Reshaping a minibinder against mimivirus protein R325

The binder covers a patch of uncharacterized protein R325, from Acanthamoeba polyphaga mimivirus, made up of an exposed strand, the loops nearby, and a cluster of aromatic and aliphatic side chains. Every structure and outcome here is a model's prediction, untested by experiment.

Target sequence: SYVKSDITNKSYLVQNLPNKEEAAHILGIIDKRISILDDYLRENINKFTEYKPYIEQFNNRIKKLTLYENAPDGKYTSFTVDKGKEIALCLRSRKTGQIHDINLVMYVTLHELAHVACPETDHTELFKKIFIFLIKISIDLNIYKHIDYEADPAEYCGLVIDEDLLK

Starting binder, 73 residues: IKDNAELYFALEGGKLKLLSIRDADGNVLDLDYEEPFPSTDEEAVRAKAREILKENYGEYYDKVPPFRLVEPF

This is the structural model for those sequences.
Amino acid sequence: SYVKSDITNKSYLVQNLPNKEEAAHILGIIDKRISILDDYLRENINKFTEYKPYIEQFNNRIKKLTLYENAPDGKYTSFTVDKGKEIALCLRSRKTGQIHDINLVMYVTLHELAHVACPETDHTELFKKIFIFLIKISIDLNIYKHIDYEADPAEYCGLVIDEDLLK
Amino acid sequence: IKDNAELYFALEGGKLKLLSIRDADGNVLDLDYEEPFPSTDEEAVRAKAREILKENYGEYYDKVPPFRLVEPF
């Protein structure tokens, strides 16, 4: 169903479950954080010469992003479609059934945004470099808080996140 | 019919996977096709997916469908 977030005044496609308003609220926060990141990268692109082509690709593609909650029976948890035309996010713990912590969802969102910025497919060395860059910028912008998932692994939609890429 | 079908595909761990084809009515056929593919270049991946679709799944469409690249977490 489509549920409106009072954060963005946009409606988001979410699973038709009792906490669907909370799901839409989380997507609204994520959507706003994506916009903050996009605006910052656009305004400061000349500070990041090494990443300039990836920032340009990100800026161009994120303009038309459709963000939604994943389907309950889908093959993948979270994924990007066509390098940023869509991002589907899994929001609900397989362990508890509750909406995941926003910071964890933001980590996964940053992973998908790296696909938007990266000219390569799959999880290449370039993808990892771009992902780390976006993580660092998001920490500086206070839209992501660094968590050492290697030391304190987290469950995400039945997967285990157990890396700290910032070491 | 087969007009306006969409092909969903992914590259995971060096394998090109055809995930599904969706017709204009929203009916979905899950595809269970994968093969090794050494390139990570987006355009090369799309070209290979198009070739596989034409050669193996031409019965599912009258016109070459739009291709939807999926990149999972």

The binder's last strand pairs with the target, with Leu69, Glu71 and the terminal Phe73 forming backbone hydrogen bonds to target Asp82, Thr80 and Ser78, respectively. Binder Leu11, Gly13, Gly14 and Thr40 meet the target loop around Thr121 and Asp122. Each candidate is built from the best design so far, the incumbent, and compared with it.

The first candidate, Phe67→Tyr, is predicted to bind more strongly than the starting design. This position on the last strand only grazes target Asp82, with or without the added hydroxyl, so the contacts do not explain the gain. Tyr67 is carried forward.

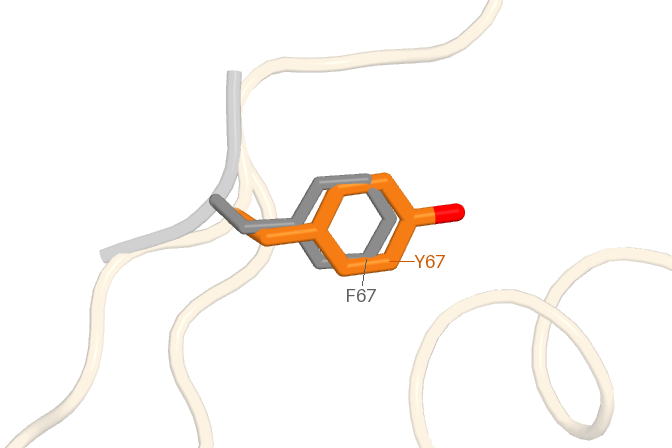
Phe67→Tyr, with the old side chain gray and the new one orange; target residues are blue in close-ups, but none is near enough to appear here. Each close-up shows one of several predicted models, with close polar atoms joined by dashes; the discussion ignores those that don't recur across predictions.

For Ile1→Met, Glu12→Asp, Thr40→Asn and Glu71→Asp together, the calculations indicate about no change in complex formation. The shortened acids keep their partners: Asp12 hydrogen bonds to target Tyr76, and Asp71 forms a salt bridge with target Lys83. Asn40 retains the backbone bonds to target Thr121 and adds packing against target Glu120, while Met1 has no lasting contact. Asp12 also lies near the like charge of target Asp122, so small gains and costs may cancel. The incumbent stays.

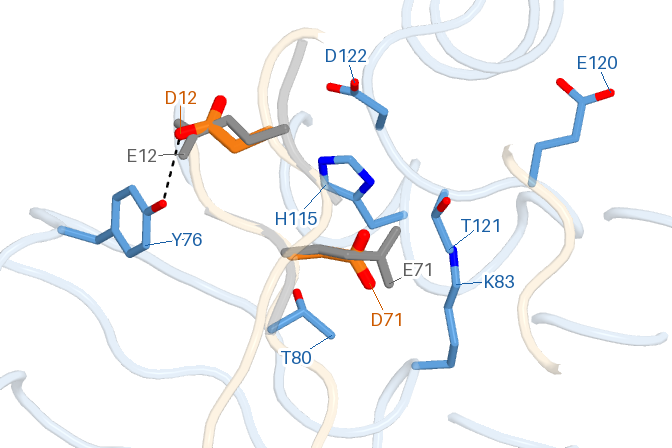
Glu71→Asp and Glu12→Asp, with target residues including Tyr76, Lys83, His115 and Asp122.

The combination of Asn56→His, Val70→Ile and Phe73→Leu is worth a look, because it is predicted to impair binding. His56 is away from the interface, and Ile70 adds target Val81 to its contacts with target Tyr76 and Phe79. Leu73 still reaches the target's Val108, His111 and Tyr156, but loses the ring's packing against its Ser78, Tyr107, Leu159 and Ile161. Underfilling this largely nonpolar site is the likeliest cause, although that replacement is not isolated. None of the three is kept.

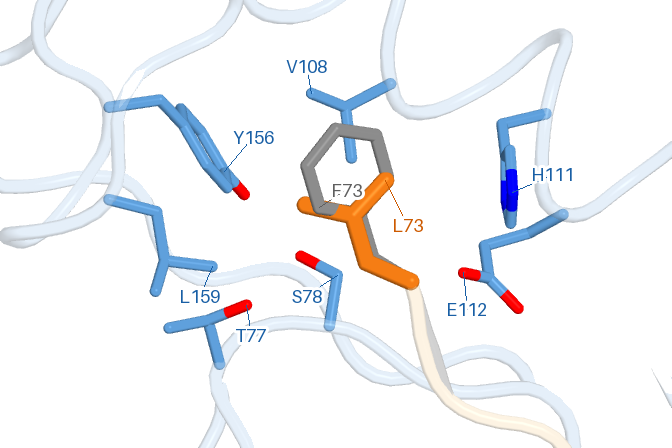
Phe73→Leu, with target residues including Val108, His111, Tyr156 and Leu159.

With Glu12→Tyr, Thr40→Gln, Arg68→Trp and Phe73→Leu present, the binder's hold is expected to loosen greatly. The model finds no reliable placement for it, so only the old contacts offer clues. Tryptophan cannot reproduce the salt bridges from Arg68 to target Asp82 and Glu86, the terminal ring is gone again, and the residues bonded to target Tyr76 and Thr121 change too. Any of these could contribute, and the candidate is dropped.

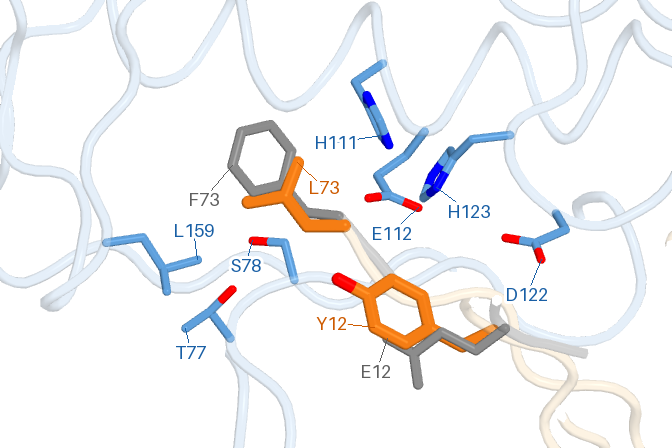
Phe73→Leu and Glu12→Tyr, with target residues including Ser78, His111, Asp122 and Leu159.

The candidate carrying Glu12→Ile, Leu69→Thr, Glu71→Gly and Pro72→Tyr is predicted to bind far more weakly than the incumbent. Its position on the target is uncertain. Previously, Leu69 rested against target Thr121, Glu71 engaged target Lys83 and His115, and Pro72 lay against target Tyr76. Glycine removes the charge and, like the loss of proline, frees the backbone, which may unsettle the strand pairing. The incumbent remains.

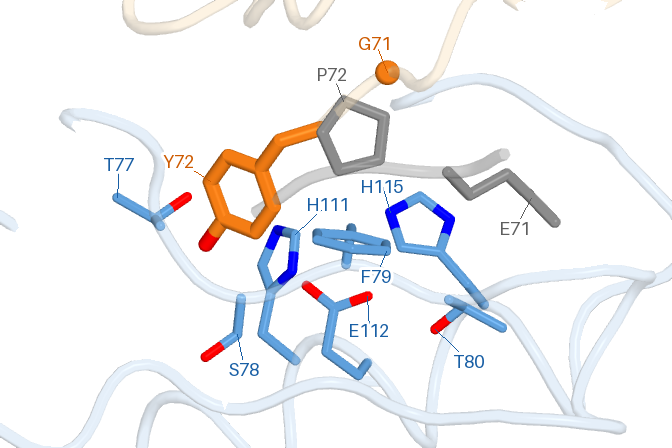
Pro72→Tyr and Glu71→Gly, with target residues including Ser78, Phe79, Thr80 and His115.

For Glu71→Asn alone, the calculations indicate that complex formation is disfavored. Asn71 keeps the backbone bond to target Thr80 and a hydrogen bond to target His115, but its neutral amide cannot form the salt bridge with target Lys83. Binder Glu42 also loses its packing against that lysine, as does Leu69 against target Thr121. Since the similarly sized Asp71 keeps the bridge in a candidate that breaks even, charge probably matters more than length here. Glu71 stays.

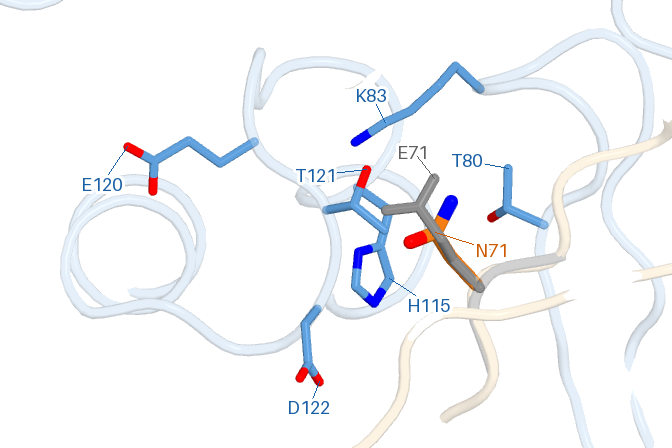
Glu71→Asn, with target residues including Thr80, Lys83 and His115.

The set Glu12→Asp, Lys63→Tyr and Pro66→Thr deserves a look, because it severely impairs modelled binding. No dependable arrangement of the complex emerges. Asp12 is tolerated in an earlier combination, and neither Lys63, in the second helix, nor Pro66, in the following loop, has a steady target contact. The contacts therefore leave the loss unexplained, though a disturbed approach to the last strand is conceivable. The set is discarded.

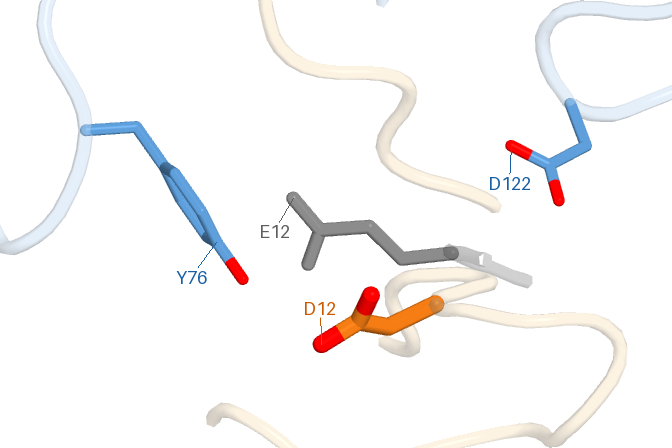
Glu12→Asp, with target Tyr76 and Asp122.

Once Gly58→Pro, Tyr67→Phe, Val70→Ile and Phe73→Leu are in place, the predicted hold loosens sharply. The new contacts cannot be read with confidence. This candidate undoes the favorable Tyr67, again takes the ring out of the nonpolar site, and puts a proline in the second helix, where it could strain the backbone. The harm cannot be divided among them, and the incumbent stands.

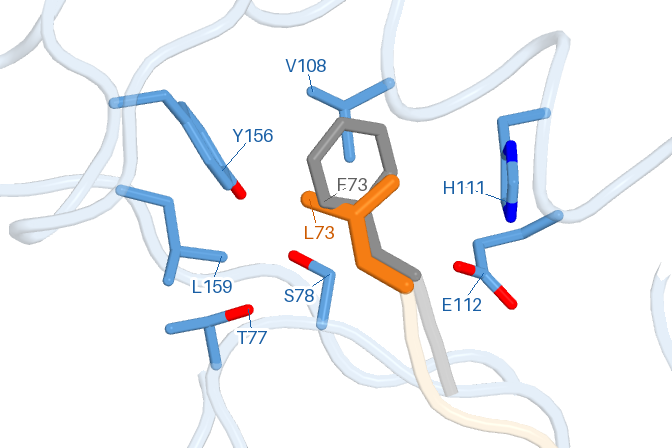
Phe73→Leu, with target residues including Ser78, Val108, Glu112 and Tyr156.

The candidate with Thr40→Asn, Asp41→Glu, Leu53→Phe and Glu71→Asp is expected to bind more strongly than the incumbent. In the loop before the first helix, Asn40 adds packing against target Glu120 and a hydrogen bond to the backbone of target Thr121, a natural job for an amide. Binder Glu42 gains a backbone bond to target Pro119, which Glu41 just brushes, while Leu11 and Gly14 lose contacts with target Asp122. Asp71 preserves the salt bridge, and Phe53 is off the interface. Asn40 and Asp71 also occur in the candidate that breaks even, so Glu41 or Phe53 may help seat the loop. All four are carried forward.

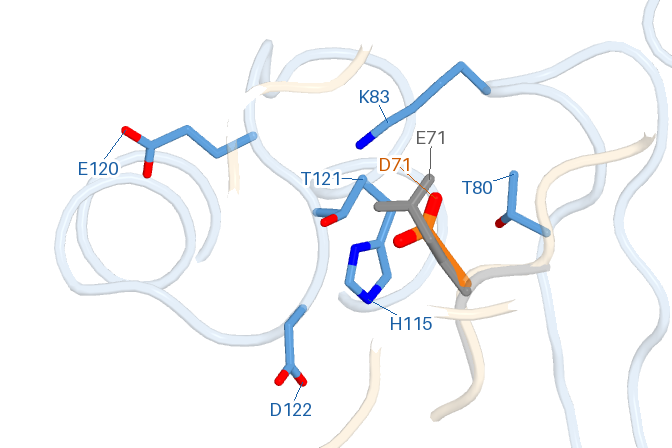
Glu71→Asp, with target residues including Thr80, Lys83, His115 and Thr121.

For the reversal Asn40→Thr, the calculations indicate that complex formation is strongly disfavored. The amide that bonds to target Thr121 is removed, and the binder no longer settles into a trustworthy position. Yet threonine serves in the starting design, so the need for asparagine seems to depend on the replacements that came with it, and one hydrogen bond hardly explains so large a drop. Asn40 is retained.

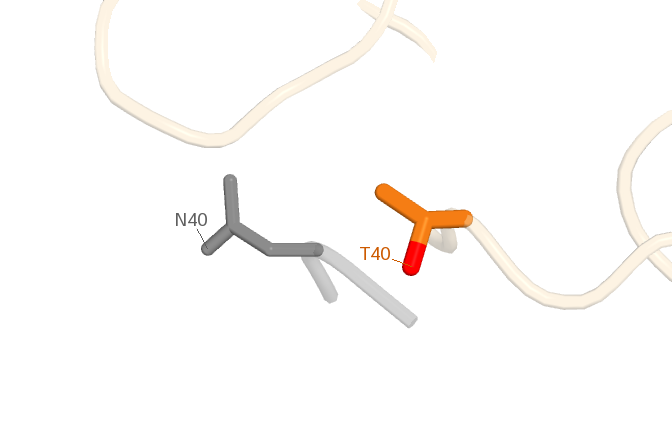
Asn40→Thr, with the old binder laid onto the new pose and no target residue near enough to draw.

The trio Ile1→Met, Glu12→Asp and Pro36→Glu merits a look, because it slightly improves predicted binding. Neither Met1 nor Glu36 steadily touches the target. Asp12 keeps the hydrogen bond to target Tyr76, but gives up packing there and sits near the negative charge of target Asp122. Meanwhile, binder Leu11 and Gly14 regain their contacts with that aspartate, which may outweigh the cost. This becomes the incumbent.

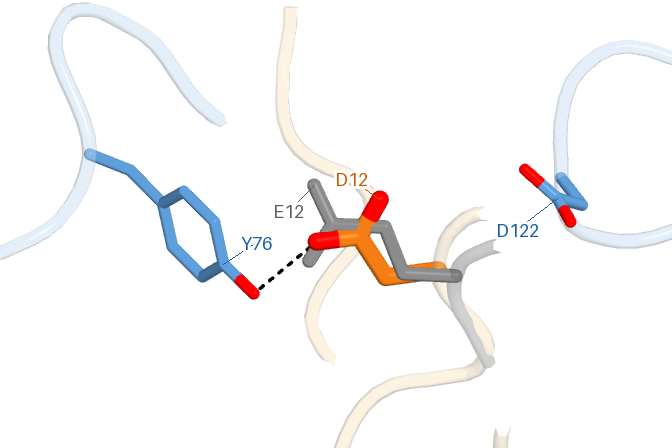
Glu12→Asp, shown beside target Tyr76 and Asp122.

With Leu69→Arg and Pro72→Lys present, the binder's hold is expected to become much looser. In the incumbent, Leu69 nestles against target Lys83 and Thr121, and Pro72 against target Tyr76. The new complex is too uncertain to inspect, but long, positive side chains plausibly suit these spots poorly, particularly arginine beside a lysine. Neither is adopted.

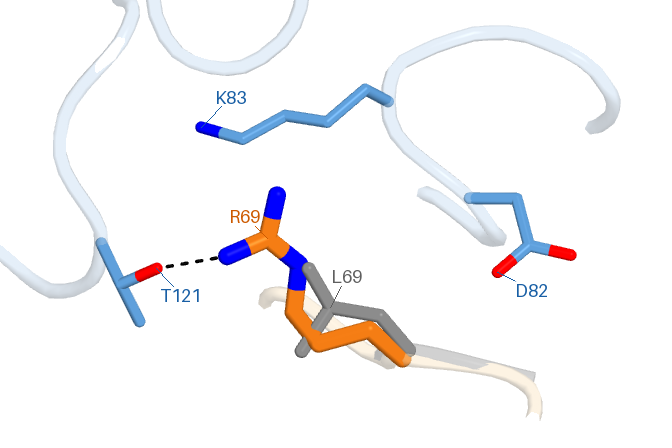
Leu69→Arg, with target Asp82, Lys83 and Thr121.

The candidate combining Gly14→Ala, Asn40→Arg, Val70→Glu and Phe73→His is predicted to bind far more weakly. It has no well-defined placement, and every replacement alters a contact residue. Gly14 and Asn40 bond to the target loop around Thr121, Val70 lies against aromatic rings that would welcome a charge less, and Phe73 fills a site that probably prefers it to the more polar histidine. No single cause can be singled out, and the incumbent is unchanged.

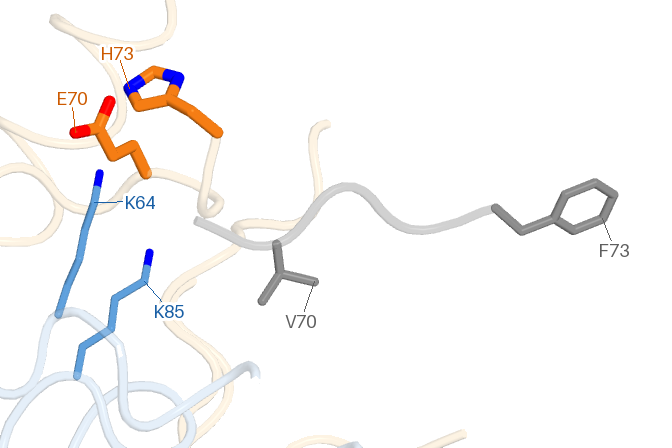
Phe73→His and Val70→Glu, with the old binder laid onto the new pose and target Lys64 and Lys85 drawn.

For Phe37→Ile with Lys54→Arg, the calculations indicate that complex formation is slightly favored. Position 37 is in a loop and position 54 in the first helix. Neither keeps contact with the target before or after, so the interface offers no explanation. Both are carried forward.

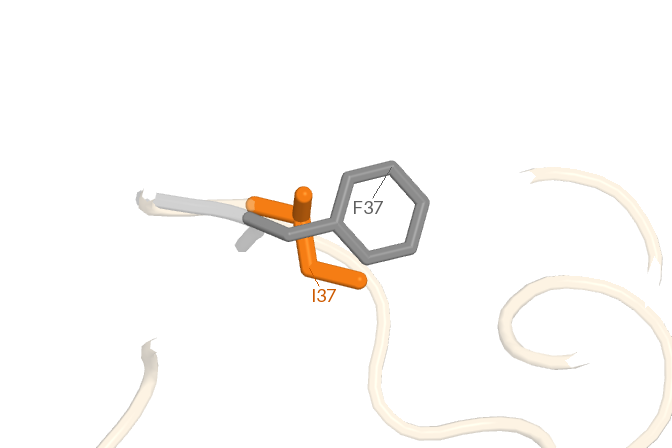
Phe37→Ile, with no target residue close enough to draw.

Pro65→Lys is worth a look, because it improves computed binding. Neither residue holds a target contact from this loop ahead of the last strand. Releasing proline's backbone constraint might help the strand settle, but the contacts do not show this. Lys65 is kept.

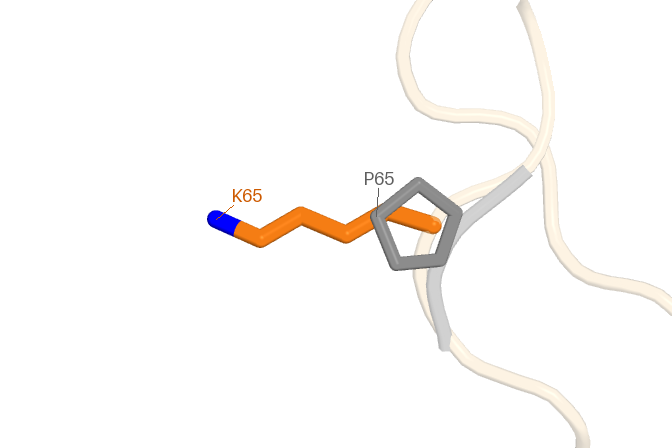
Pro65→Lys, with no target residue within drawing range.

That candidate is the best overall and is predicted to bind far better than the start, with a confidently modelled interface. It carries Ile1→Met, Glu12→Asp, Pro36→Glu, Phe37→Ile, Thr40→Asn, Asp41→Glu, Leu53→Phe, Lys54→Arg, Pro65→Lys, Phe67→Tyr and Glu71→Asp.

Final binder: MKDNAELYFALDGGKLKLLSIRDADGNVLDLDYEEEIPSNEEEAVRAKAREIFRENYGEYYDKVKPYRLVDPF

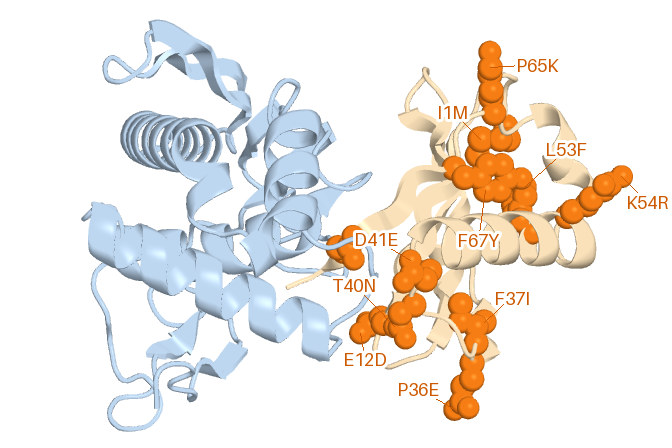
The final complex, with the target pale blue, the binder pale orange, and side chains that differ from the start as orange spheres.

The predictions favor a binder whose last strand pairs with the target from Ser78 to Asp82 and ends in a large nonpolar ring, Phe73. They favor an acid at binder position 71, facing target Lys83. Every improved design also keeps Arg68 opposite target Asp82 and the nonpolar Leu69, Val70 and Pro72, although these positions, like 73, are only varied in combinations.

Along the target loop from Pro119 to Thr124, the favored design offers hydrogen bonds from binder Asn40 and from the backbones of Gly13, Gly14 and Glu42. Binder Tyr67 and Lys65 each help, despite having little or no target contact. The predictions argue against neutralizing position 71, returning Asn40 to threonine in its new setting and, less conclusively, shrinking Phe73 or putting charges at positions 69, 70 and 72.